# Substitutions in an antibody Fv against PqqD

The target was coenzyme PQQ synthesis protein D (PqqD) from Chitinophaga.

Target sequence: MSESVQTSLCKETIVRRNERNFLVSRIGEEVVLMDIHNGQYIGLNAVGSAIWEKLEQPVAIHDVVNALMQEYAISMQLCEQETLLFLQKMMQHRMLIVD

Starting Fv, numbered sequentially along each chain: VH: QVQLVQSGAEVKKPGASVKVSCKASGYTLTAFPMHWVRQAPGQGLEWMGWINPKSGNTNYAQKVQGRVTMTADTSTSTAYMDLRSLRSDDTAVYYCARDGIVVTMIVWGQGTTVTVSS VL: DIVMTQTPLSLSVTPGQPASISCKSSQSLVAGDGDDALYWYLQKPGQPPQLLIYEASNRYSGVPDRFSGSGSGTDFTLKISRVEAEDVGIYYCMQTKSSPYTFGQGTKVEIK

Backbone model:
């Protein structure tokens, strides 16, 4: 049995992307990752890819949300909700580093 | 608030075409893929395809391939589904449905009833 | 195409009692990311579908915790621990593993 470490993400949490175990390619503006150890694929849609690109350097989650709201004219509630879901999925797949 | 508002009901004869609109508000149309799903009376849901509004790329269900065209007009924030060569079995409620970042088809339009009858 | 088979097609439940709906796929729904590409939707009378469960077991935001999804691969279950009047409608499973996306036939849930 393995125990998972659960990290709570909040608006002040500093995060960045973890590319270590992935081959990353881009098809147009959309990012595709392949896990090099198990061959699993993760495809990101347009907004997911935009988040991925914003995570190249350490950044607070609220800054990512604010940038998306302005770039895509997305309401605060939906943008925050979906960004957190995306970041949590990234963490589950070891695509996210939490500082 | 994010909303998808669809055009009104249509009555068509076999062989005609229908173009259903889906106006997006509360977000930028090009941010997320848009799906089209239909539901014949008393029947289940049938996925018709999707469009990436940014690139214009589409993916259509084989059953409607060749008869359907999905488009997006970013200047009016409106997606369209054009179904040609209508048959009586195309009678259905047609829905647009938008993806989220991770999760598919999270926001749905109210539906557009299309009736195809002689 | 991946065929999605729901059972039962109709379910009449006494209020406050549990309900269980099975969804079986003709192929494994384990996607490239290792998650099951299986969704559950509820269509209440006169409304468009609304999302309940994504990736087999995750409740979408705002969905009551009486709804739970389980299963993996080809066998999936939606459970309602205590059915309420507002749960009436048709429940659909859907796969996004491959194009075309396909739905189960639907399970109509009624209060008796």
């Amino acid at each position: 049995m393995s125990e998972s470490v659960q990290t709570s993400l909040c608006k002040e949490t500093i995060v960045r992307r973890n590319e270590r175990n992935f081959l990353v390619s881009r098809i147009g503006e959309e990012v595709v990752l392949m896990d090099i150890h198990n061959g699993q694929y993760i495809g990101l849609n347009a907004v997911g890819s935009a988040i991925w690109e914003k995570l190249e350097q350490p950044v607070a989650i609220h800054d990512v949300v604010n940038a998306l709201m302005q770039e895509y004219a997305i309401s605060m509630q939906l943008c925050e909700q979906e960004t957190l879901l995306f970041l949590q999925k990234m963490m589950q797949h070891r695509m996210l580093i939490v500082d | 608030q994010v909303q998808l508002v669809q055009s009104g009901a249509e009555v068509k004869k076999p062989g005609a075409s229908v173009k259903v609109s889906c106006k997006a508000s509360g977000y930028t149309l090009t941010a997320f893929p848009m799906h089209w799903v239909r539901q014949a009376p008393g029947q289940g849901l049938e996925w018709m395809g999707w469009i990436n509004p940014k690139s214009g790329n589409t993916n259509y269900a084989q059953k409607v391939q060749g008869r359907v065209t999905m488009t997006a007009d970013t200047s009016t924030s409106t997606a369209y589904m054009d179904l040609r060569s209508l048959r009586s079995d195309d009678t259905a409620v047609y829905y647009c449905a938008r993806d989220g970042i991770v999760v598919t088809m999270i926001v749905w339009g109210q539906g557009t009833t299309v009736t195809v009858s002689s | 195409d991946i065929v999605m088979t729901q059972t039962p097609l109709s379910l009449s439940v006494t209020p406050g009692q549990p309900a269980s709906i099975s969804c079986k796929s003709s192929q494994s729904l384990v996607a490239g990311d290792g998650d099951d590409a299986l969704y559950w939707y509820l269509q209440k009378p006169g409304q468009p579908p609304q999302l309940l469960i994504y990736e087999a077991s995750n409740r979408y935001s705002g969905v009551p915790d009486r709804f739970s999804g389980s299963g993996s691969g080809t066998d999936f279950t939606l459970k309602i621990s205590r059915v309420e009047a507002e749960d009436v409608g048709i429940y659909y499973c859907m796969q996004t593993k491959s194009s075309p996306y396909t739905f189960g036939q639907g399970t109509k849930v009624e209060i008796k």

All structures and effects were computed predictions, not measurements.

## The CDR loops

Trial 1 combined I to Q at VH position 106 with S to D at VL position 61, and the predicted consequence was weakened binding. These substitutions added polarity to CDR-H3 and charge to CDR-L2. Neither the variant nor the starting design could be placed reliably on PqqD, so contacts offered no explanation.

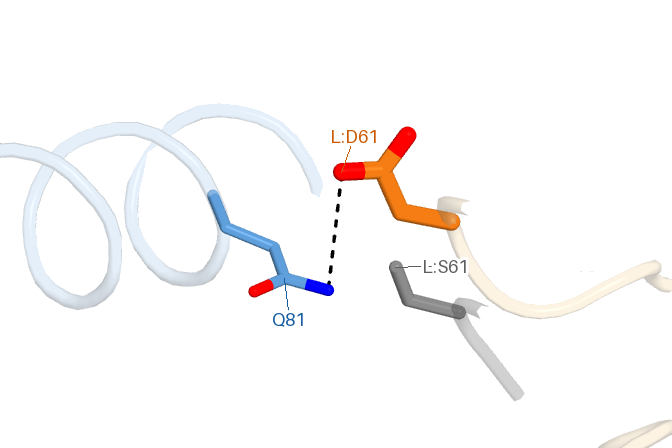
S to D at VL position 61 is shown with target Q81 (old side chain gray, new side chain orange, target blue). Only one of the repeated predictions is pictured each time, with dashes for its possible hydrogen bonds; some don't hold up in repeat predictions, and the text doesn't count them.

Trial 2 evaluated V to P at VH position 103 with I to A at VH position 106, which hurt predicted binding. Proline restricts the backbone and alanine removes hydrophobic bulk, but the binding geometry was too uncertain to implicate either CDR-H3 change.

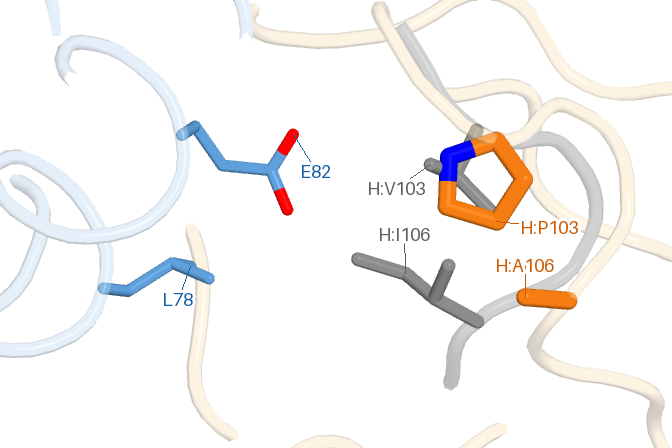
V to P at VH position 103 and I to A at VH position 106 are shown with target L78 and E82.

As a result of V to P at VH position 103 and G to S at VL position 32, modelled affinity decreased in trial 3. No dependable complex emerged. The proline, shared with trial 2, was a possible cause but was not tested alone.

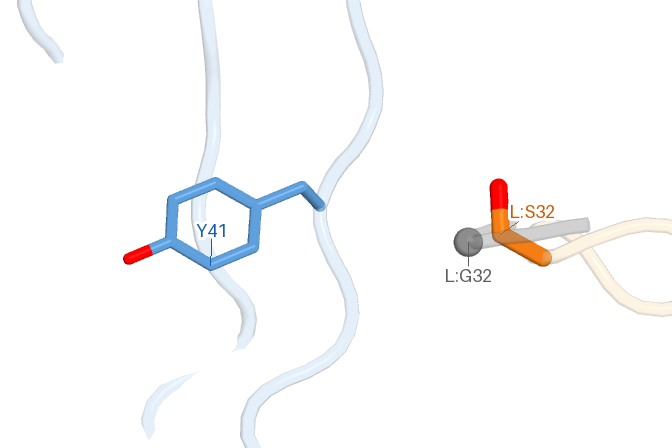
G to S at VL position 32 is shown with target Y41.

In trial 4, the variant with P to S at VH position 33 and D to V at VL position 33 had lower estimated affinity than the current lead. CDR-H1 lost a rigid residue and CDR-L1 a negative charge, but their contacts remained undefined.

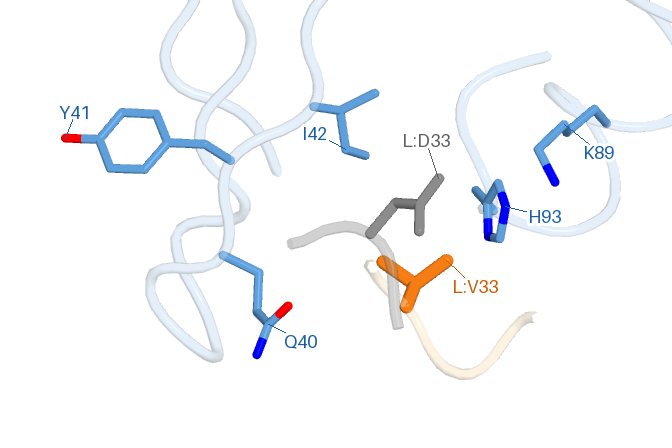
D to V at VL position 33 is shown with target Y41, I42, K89 and H93.

Trial 5 paired F to Y at VH position 32 with I to N at VH position 101, which weakened computed binding. Both made hydrophobic positions more polar, although no reliable structure was available to connect this with the loss.

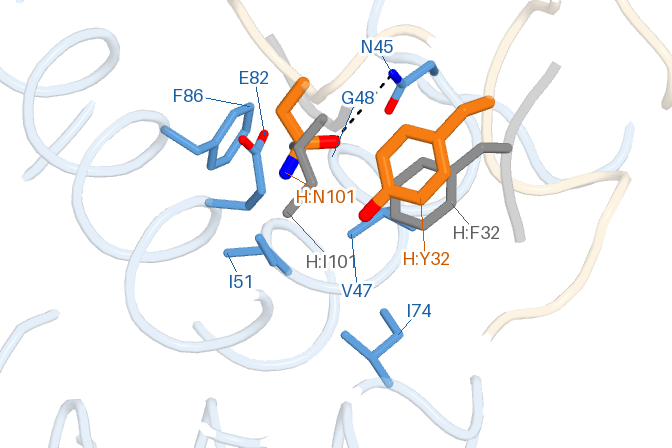
F to Y at VH position 32 and I to N at VH position 101 are shown with target N45, V47, I51, I74, E82 and F86.

Binding was evaluated in trial 6 for Y to V at VH position 27 with V to R at VH position 103, and the pair was predicted to hurt it. CDR-H1 lost an aromatic ring and CDR-H3 gained a positive charge. The orientation of the Fv stayed unresolved.

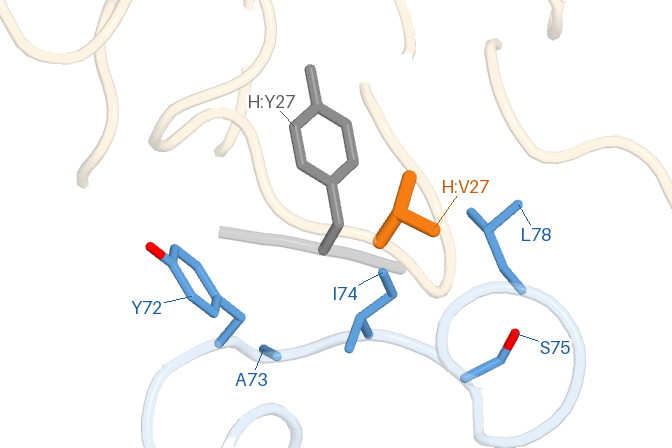
Y to V at VH position 27 is shown with target Y72, I74, S75 and L78.

Following A to V at VH position 31 and P to T at VH position 33, predicted affinity decreased in trial 7. Both put β-branched residues into CDR-H1, again without interpretable contacts. The starting design remained the current lead.

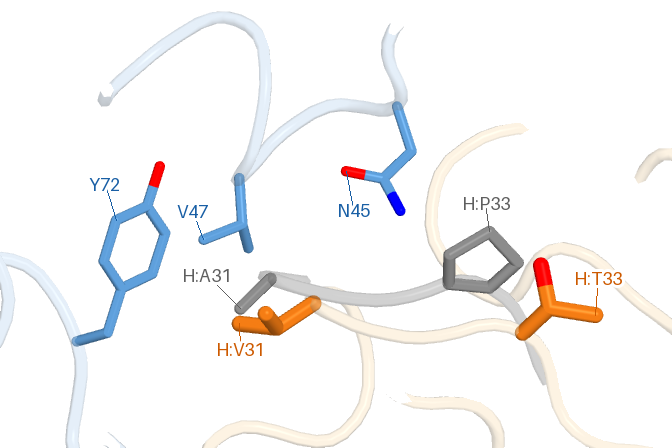
A to V at VH position 31 and P to T at VH position 33 are shown with target N45, V47 and Y72.

In trial 8, the variant with T to E at VH position 28 and G to S at VL position 32 had far higher estimated affinity than the current lead and replaced it. The complex was now well defined. VH E28 lay against target Y72, and their backbones were hydrogen bonded. VL S32 paired similarly with target Y41, with its hydroxyl also bonding to that residue's backbone. These contacts plausibly anchored CDR-H1 and CDR-L1, but the trial did not separate their contributions.

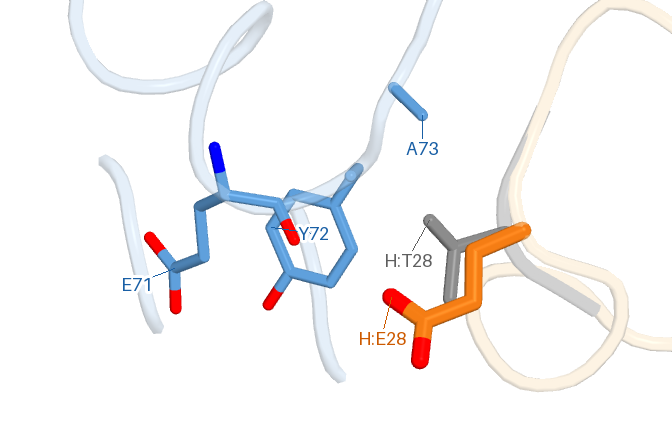
T to E at VH position 28 is shown with target E71, Y72 and A73.

## CDR-H3 and CDR-L1

Trial 9 combined V to P at VH position 102 with S to T at VL position 32, and the predicted consequence was greatly weakened binding. VH V102 had rested on target L85, F86 and K89, while VL S32 had bonded to target Y41. The variant could no longer be positioned reliably. Proline may have distorted CDR-H3, or threonine's extra methyl may have crowded the target strand.

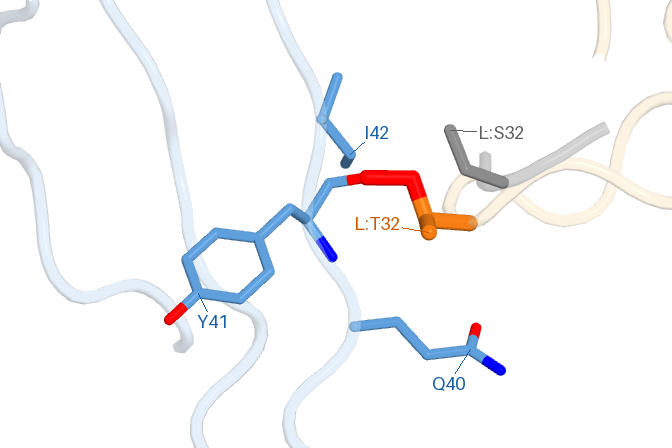
S to T at VL position 32 is shown with target Q40, Y41 and I42.

Trial 10 evaluated R to K at VH position 98 with L to V at VL position 29, which helped predicted binding. Both were carried forward. Lysine, like arginine, only grazed target L78, and neither VL residue touched the target consistently. Direct contacts therefore did not explain the gain.

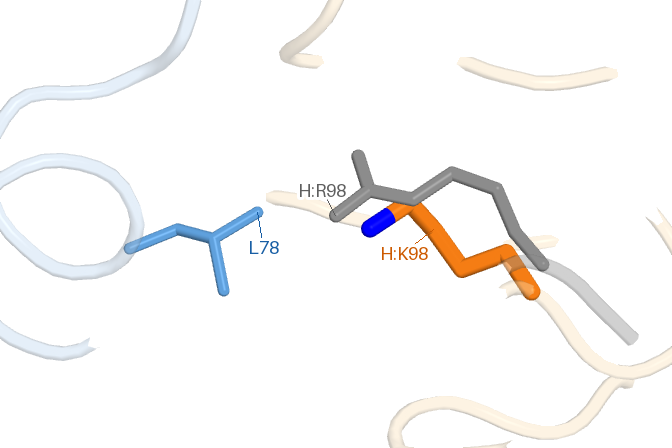
R to K at VH position 98 is shown with target L78.

## The VH loops at target Y72, I74 and E82

When trial 11 reverted E to T at VH position 28, modelled affinity held, and the current lead kept its glutamate. Threonine preserved the packing and backbone pairing with target Y72 and added a side-chain hydrogen bond to its backbone. Glutamate thus seemed dispensable, presumably because either residue could supply the main-chain bond. This pointed to VL S32 as the main contributor in trial 8, with its benefit perhaps masked by VH P103 in trial 3.

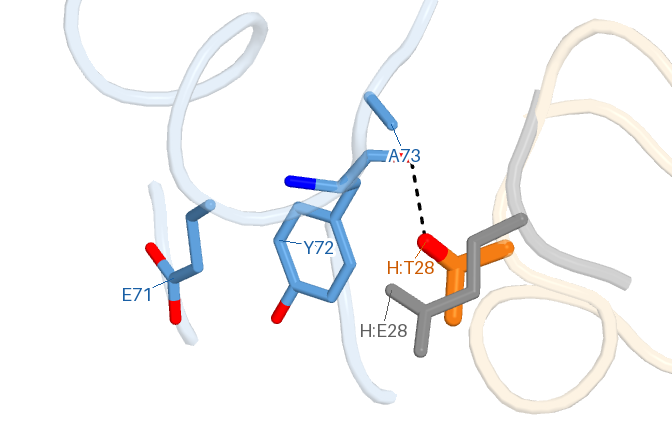
E to T at VH position 28 is shown with target E71, Y72 and A73.

In trial 12, the variant with F to Y at VH position 32 and I to N at VH position 106 had lower estimated affinity than the current lead. VH F32 had contacted target V47 and I74, whereas tyrosine retained only V47. VH N106 replaced isoleucine's packing against target E82 with a hydrogen bond. That bond may not have repaid the lost packing and the cost of desolvating polar groups, although neither substitution was isolated.

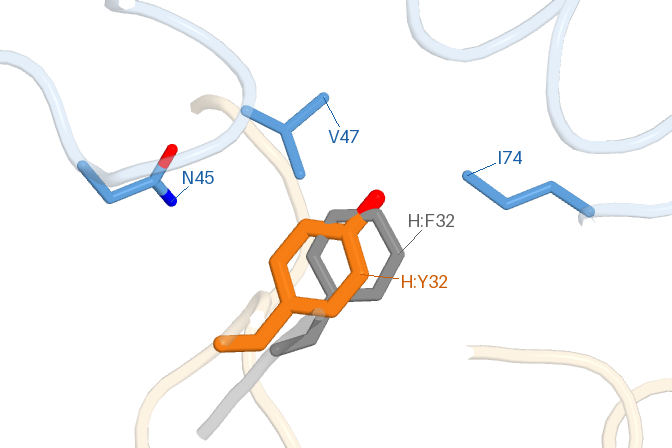
F to Y at VH position 32 is shown with target N45, V47 and I74.

## CDR-L1 and the base of CDR-H3

Trial 13 introduced G to H at VL position 34, and the computed consequence was sharply weakened binding. Glycine had merely brushed target Q40, yet with histidine the complex lost its defined arrangement. The loop probably needed glycine's small size or backbone freedom to fit beside the target strand.

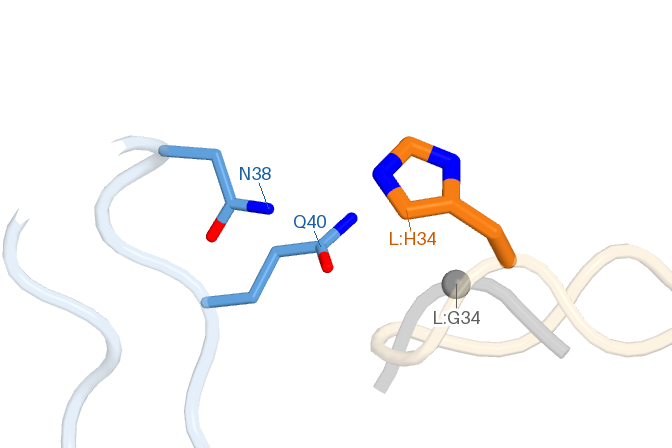
G to H at VL position 34 is shown with target N38 and Q40.

Trial 14 evaluated K to I at VH position 98, which helped predicted binding and entered the current lead. Lysine had made marginal contact with target L78, and isoleucine made no persistent target contact, so the effect appeared indirect. A shorter, uncharged side chain may have supported the base of CDR-H3 better than lysine or arginine.

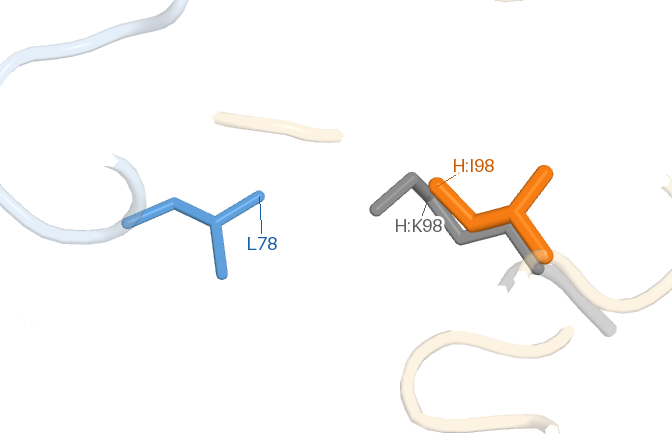
K to I at VH position 98 is shown with target L78.

As a result of I to L at VH position 106 and D to L at VL position 33, predicted affinity decreased steeply in trial 15. VH L106 still lay against target E82. VL L33 retained packing with target I42 and H93 and added Q40, but lost aspartate's salt bridge to target K89 and its backbone bond to target Y41. Elsewhere, VL S32 lost its backbone pairing with target Y41, VH I101 lost contact with target I51, and VH V102 with target K89. This pattern suggested that VL D33 helped position both loops, although a contribution from the VH substitution could not be excluded.

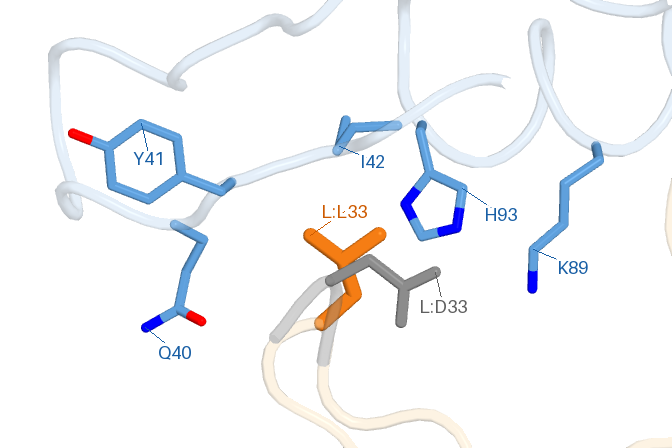
D to L at VL position 33 is shown with target Q40, Y41, I42, K89 and H93.

## The whole interface

The best design came from trial 14 and was predicted to bind far better than the start. It carried T to E at position 28 and R to I at position 98 in VH, with L to V at position 29 and G to S at position 32 in VL.

Final sequence: VH: QVQLVQSGAEVKKPGASVKVSCKASGYELTAFPMHWVRQAPGQGLEWMGWINPKSGNTNYAQKVQGRVTMTADTSTSTAYMDLRSLRSDDTAVYYCAIDGIVVTMIVWGQGTTVTVSS VL: DIVMTQTPLSLSVTPGQPASISCKSSQSVVASDGDDALYWYLQKPGQPPQLLIYEASNRYSGVPDRFSGSGSGTDFTLKISRVEAEDVGIYYCMQTKSSPYTFGQGTKVEIK

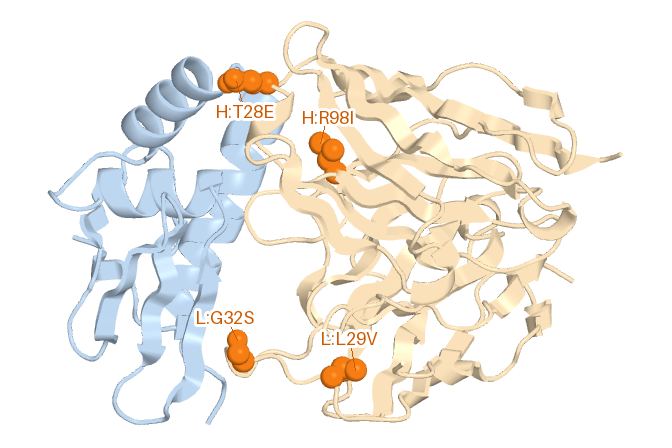
The final complex is shown with PqqD pale blue, the Fv pale orange and side chains that differ from the start as orange spheres.

The predictions favored a binder with backbone pairing at separate sites and hydrophobic packing on the target's helices. VL S32 and D33 paired with target Y41, while VH G26 and E28 paired with target S75 and Y72, respectively. Serine was favored at VL position 32, and either glutamate or threonine served at VH position 28.

Nonpolar side chains at VH positions 32, 101, 102 and 106 supplied much of the packing. VH F32 met target V47 and I74, and VH I101 met target V47, I51, E82 and F86. VH V102 covered target L85, F86 and K89, while VH I106 rested on target E82. Acidic VL D33, D35 and E55 formed salt bridges with target K89, as did basic VH K54 with target E29. With little or no target contact, glycine was preferred at VL position 34 and isoleucine at VH position 98.

The predictions disfavored bulky histidine at VL position 34. On evidence from paired substitutions only, they also argued against proline in CDR-H3, polar replacements at the VH packing positions, threonine at VL position 32 and removal of the charge at VL position 33.